Q: What is the target?

A: It is the calponin-homology (CH) domain of human Rho guanine nucleotide exchange factor 7.

Q: Here is the target sequence: MNSAEQTVTWLITLGVLESPKKTISDPEGFLQASLKDGVVLCRLLERLLPGTIEKVYPEPRSESECLSNIREFLRGCGASLRLELLFPPSQPPQHLVTTILLSASTFDANDLYQGQNFNKVLSSLVTLNKVTA

And the starting 86-residue minibinder: NLIEELLEQLEDYLERMEEVVKSEKDRRKRREVLRIYSHARLMLKIYRKEIKKMSEEEAEEILENMREYFKRVLKYMEKIEEEENQ

Where do they meet?

A: The binder's second helix runs past target residues L49 to E54, L83, P93 to V97 and the C-terminus. Its third helix faces target L86 to P93. The structures and all effects on binding are computed predictions, not measurements.

Q: What does R72S/V73L do? Both original residues sit in helix 3, against target F87.

A: Predicted binding is about the same, so the starting design remains the current lead. Both new residues touch F87, and the leucine adds target L83, but helix 2 loses contacts with target L96 and V97. Gains and losses may cancel.

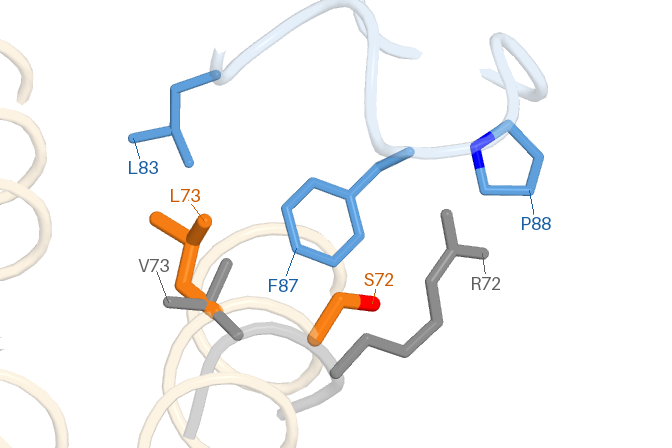
R72S/V73L near target L83, F87 and P88, with old side chains gray, new ones orange and target residues blue. In every panel, a dashed line is a polar contact in that particular model; a bond that most other predictions lack is treated as absent in the text.

Q: And Y76Q, where the helix 3 tyrosine rests on target L86 and F87?

A: This design underperforms in silico. Glutamine keeps L86 but loses F87, suggesting that the aromatic ring covers this hydrophobic pair better.

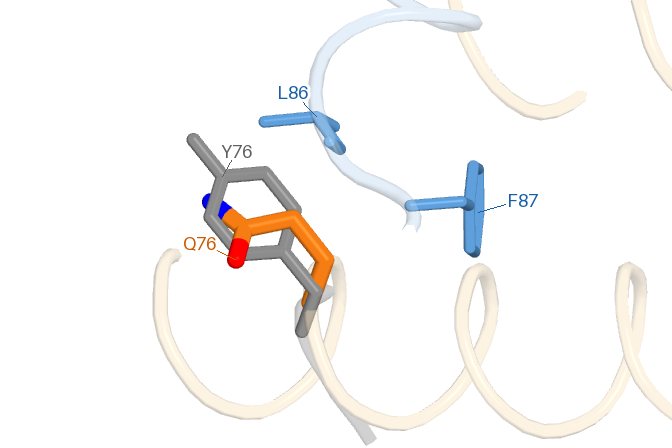
Y76Q beside target L86 and F87.

Q: Binder R31, in helix 2, lies along target G51 and E54. What about R31S?

A: It is predicted to bind more weakly. Serine makes no lasting contact, probably because it lacks the reach and the charge that suit arginine to this acidic edge.

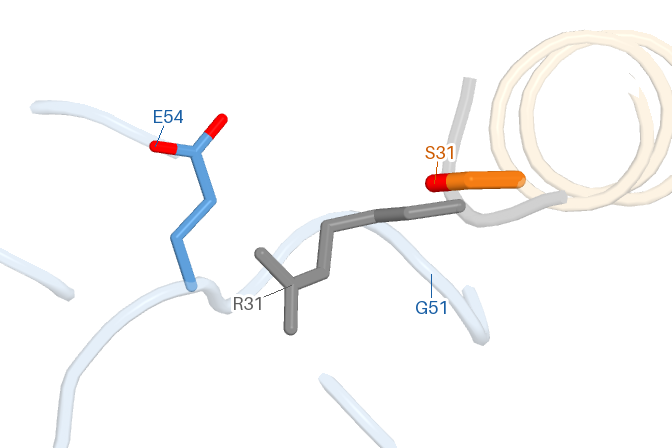
R31S with target G51 and E54.

Q: How does I46Y/Y47M fare? Both helix 2 residues touch target L96, and Y47 hydrogen-bonds to the backbone of target P93 and Q94.

A: It underperforms the current lead in silico. The new tyrosine reaches target L96, V97 and I100, while methionine meets only Q94. Losing the hydroxyl's hydrogen bonds is a plausible cost, though either edit could be responsible.

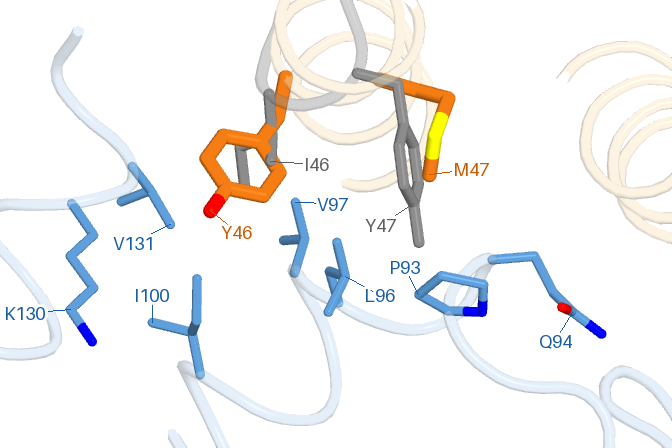
I46Y/Y47M among target P93, Q94, L96, V97 and I100.

Q: What about S38I/Y47M? Binder S38, in helix 2, touches target L49 and hydrogen-bonds to the backbone of target P50.

A: The design is predicted to bind far more weakly. Its placement is too uncertain to assign contacts. Removing two anchors to the target backbone may be the cause.

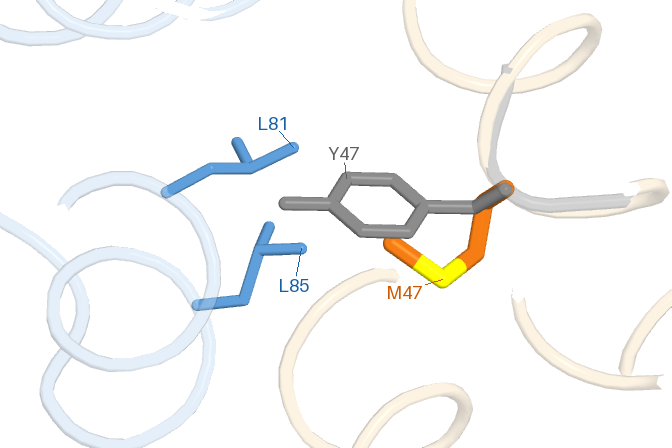
Y47M near target L81 and L85, with the old binder superimposed on the new pose.

Q: And K49L? This lysine, late in helix 2, hydrogen-bonds to the backbone of target V131 and A133.

A: It comes out level in silico and is not kept. Leucine leans on target T132 and A133, so nonpolar contact may compensate for the lost bonds.

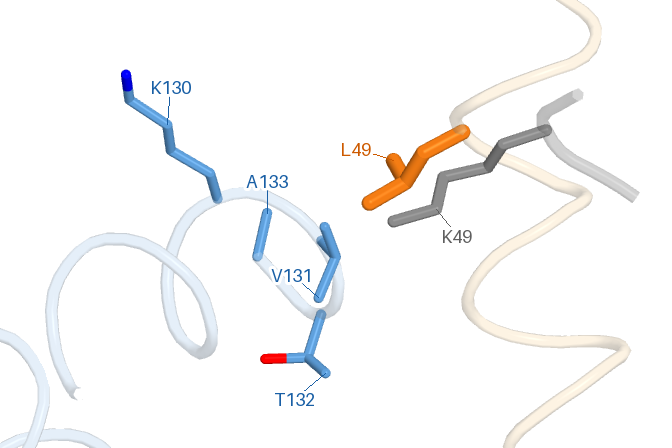
K49L alongside target K130 to A133.

Q: What does R72Q do, where the arginine contacts target F87?

A: This design outperforms the start in silico and becomes the current lead. Glutamine still touches F87, and the contacts don't explain the gain. A neutral side chain of moderate length may suit that ring's surroundings.

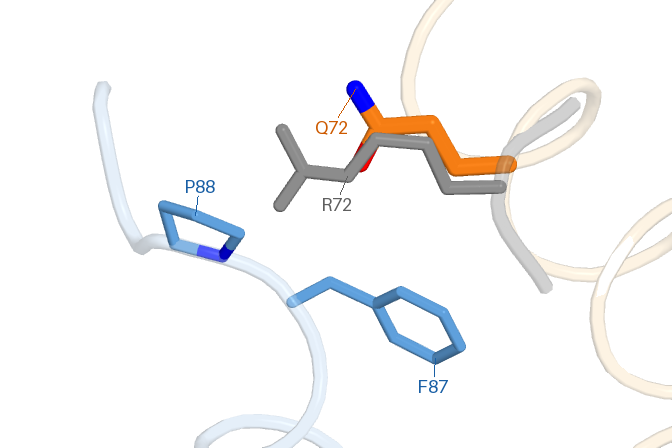
R72Q next to target F87 and P88.

Q: Binder R35, in helix 2, sits against target G51 and T52. What happens with R35S?

A: It is predicted to bind slightly more tightly, and the edit joins R72Q in the current lead. Serine keeps G51 and hydrogen-bonds to T52, so a short polar group seems to fit close to this loop.

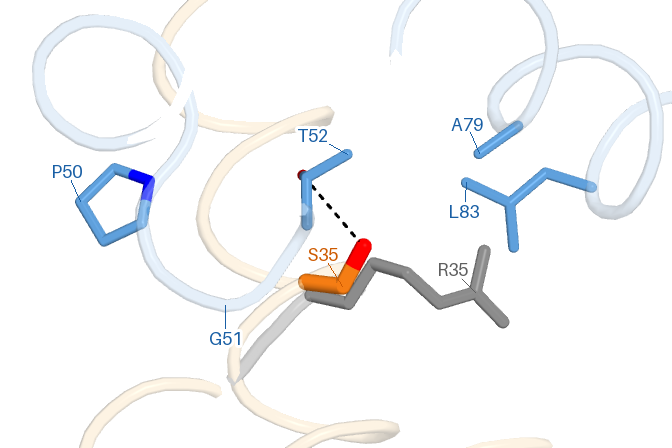
R35S by target P50, G51 and T52.

Q: And M43Y, where the helix 2 methionine touches target Q94 and V97?

A: Weaker binding is predicted. Tyrosine retains both and hydrogen-bonds to the backbone of target P93 and Q94, but binder I46 loses target L96. The ring may shift its neighbors enough to outweigh the new bonds.

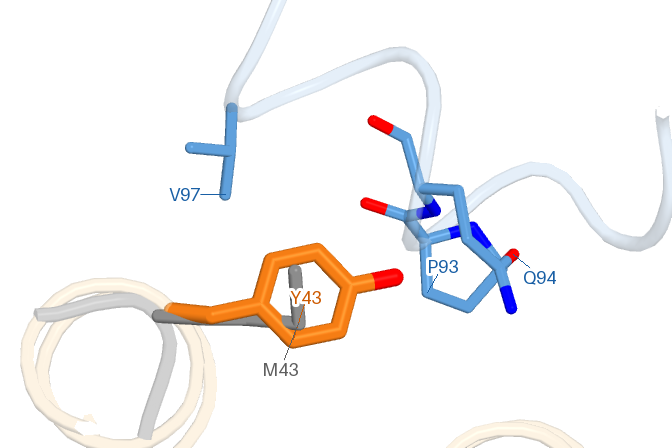
M43Y facing target P93, Q94 and V97.

Q: What about I36V? That helix 2 isoleucine rests against target L83.

A: Predicted binding hardly moves, and the current lead stands. Valine only grazes L83, suggesting that this contact tolerates some loosening.

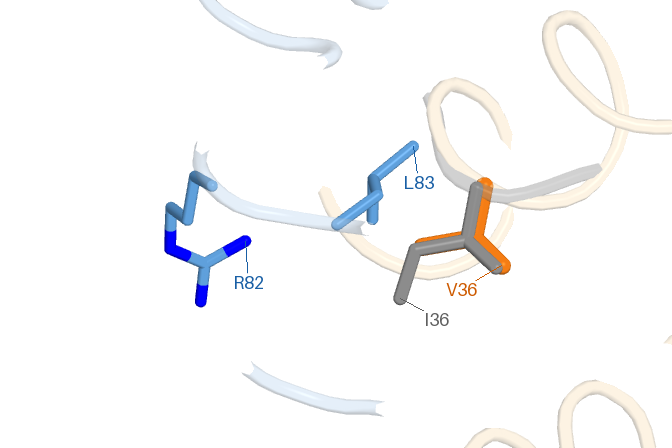
I36V near target R82 and L83.

Q: How does L42W/M43S do? Midway along helix 2, the leucine touches target L49, and the methionine target Q94 and V97.

A: It outperforms the current lead in silico, and both edits are carried forward. Tryptophan spans target L49, V97, L101, V131 and T132, while serine just brushes Q94 and V97. The large ring probably fills a hydrophobic hollow, perhaps with serine making room, but neither edit is assessed alone.

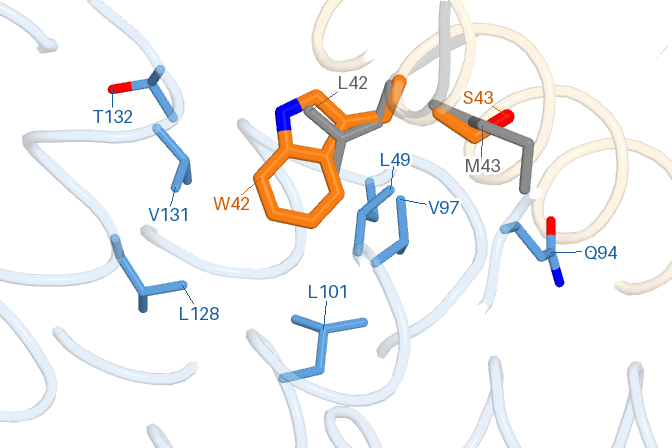
L42W/M43S amid target L49, Q94, V97, L101, V131 and T132.

Q: And K22D/H39F? Binder K22, in helix 1, has no stable target contact, while H39, in helix 2, meets target L49, T52 and S80.

A: The pair underperforms in silico. Aspartate stays off the interface, and phenylalanine adds target A79 and L101, while binder S35 loses its hydrogen bond to T52. The ring may fit poorly, though the charge reversal could also matter.

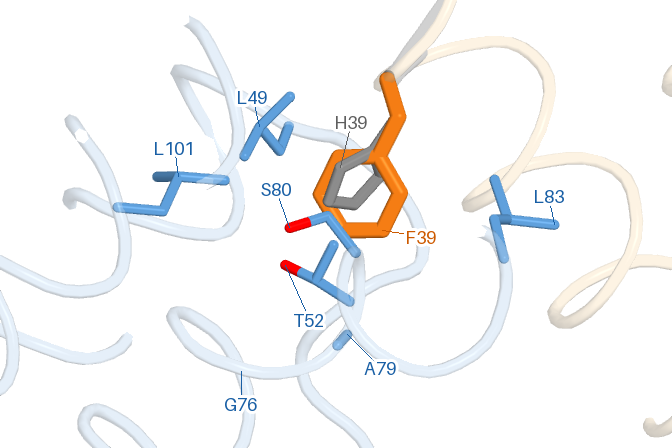
H39F with target L49, T52, A79, S80 and L101.

Q: What about S43M/Y69F? Binder S43 skims target Q94 and V97, and Y69, in helix 3, contacts target F87, P93 and Q94.

A: This design is predicted to bind more weakly. Methionine touches target P93 and V97, phenylalanine trades target P93 for L83, and binder W42 trades target T132 for I100. Either crowding beside the tryptophan or the missing hydroxyl could account for it.

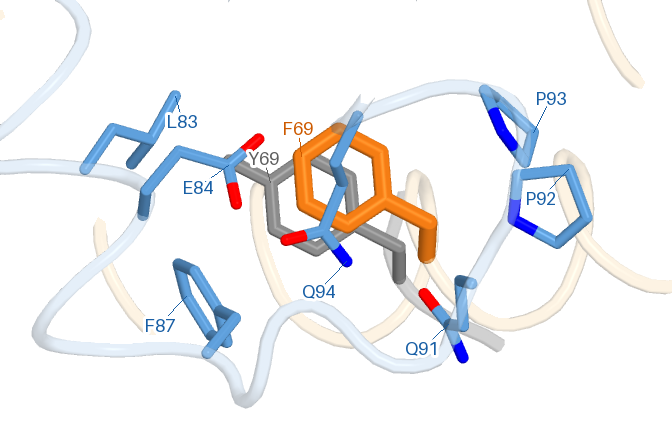
Y69F among target L83, F87, P93 and Q94.

Q: And I36L/I62F? Binder I36 contacts target L83, and I62, in helix 3, only just reaches target P93.

A: In silico, it underperforms the current lead. Phenylalanine settles against P93, but leucine scarcely meets target R82 and L83. Binder R31 switches its salt bridge from target E46 to E54 and nears the like-charged target R75, hinting at an unfavorable shift.

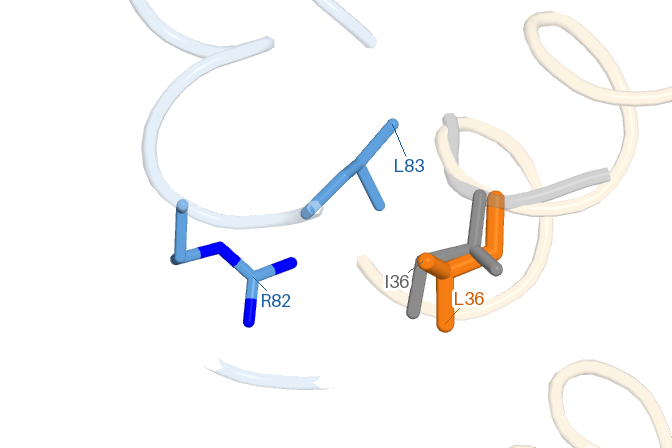
I36L beside target R82 and L83.

Q: What does H39F do alone, replacing the histidine against target L49, T52 and S80?

A: Binding is predicted to weaken, even without K22D. Phenylalanine keeps S80 but leaves L49 and T52 for target L83, V97 and L101, and binder W42 loses target T132. The larger ring may disturb the tryptophan's fit.

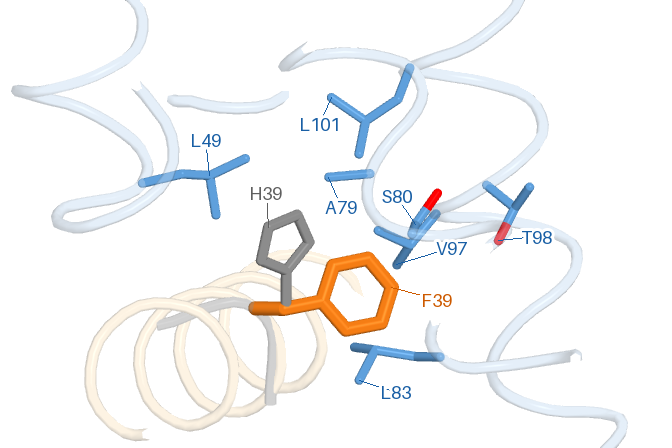
H39F near target S80, L83, V97 and L101.

Q: And H39V, at that same histidine?

A: It roughly ties with the current lead in silico and is not kept. Valine touches target A79 and S80. Binder S35 loses its hydrogen bond here, as in both phenylalanine designs, so bulk seems a better explanation for their decline than that bond.

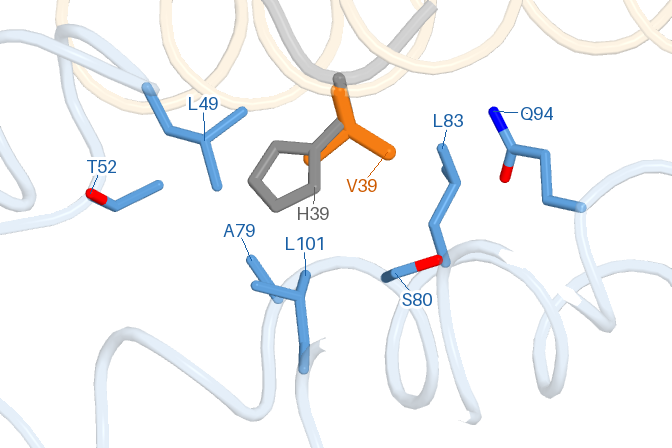
H39V with target L49, T52, A79 and S80.

Q: Which design is best overall?

A: R35S/L42W/M43S/R72Q, which has a confidently modelled interface and is predicted to bind far more tightly than the start. Its sequence is: NLIEELLEQLEDYLERMEEVVKSEKDRRKRREVLSIYSHARWSLKIYRKEIKKMSEEEAEEILENMREYFKQVLKYMEKIEEEENQ

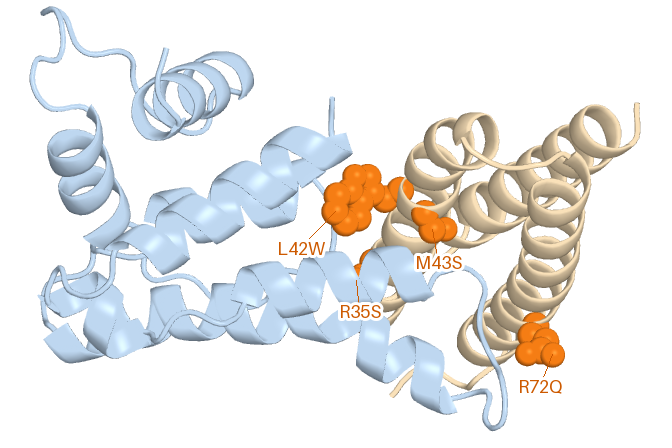
The final complex, with the target pale blue, the binder pale orange and the R35S/L42W/M43S/R72Q side chains as orange spheres.

Q: What does this target want from a binder?

A: The predictions favor a large aromatic at binder position 42, reaching target L49, V97 and L101, paired with a small residue at 43. Around it they favor polar anchors: binder R31 toward target E46, serines at 35 and 38 along the target's P50 to T52 loop, and Y47 on the backbone of target P93. In helix 3, they prefer tyrosine at 76 and glutamine at 72 against target F87.

They tolerate valine at binder position 36 or 39 and leucine at 49. They disfavor phenylalanine at 39, tyrosine at 43, serine at 31 and glutamine at 76, as well as the paired edits that remove the hydroxyls of binder S38, Y47 or Y69.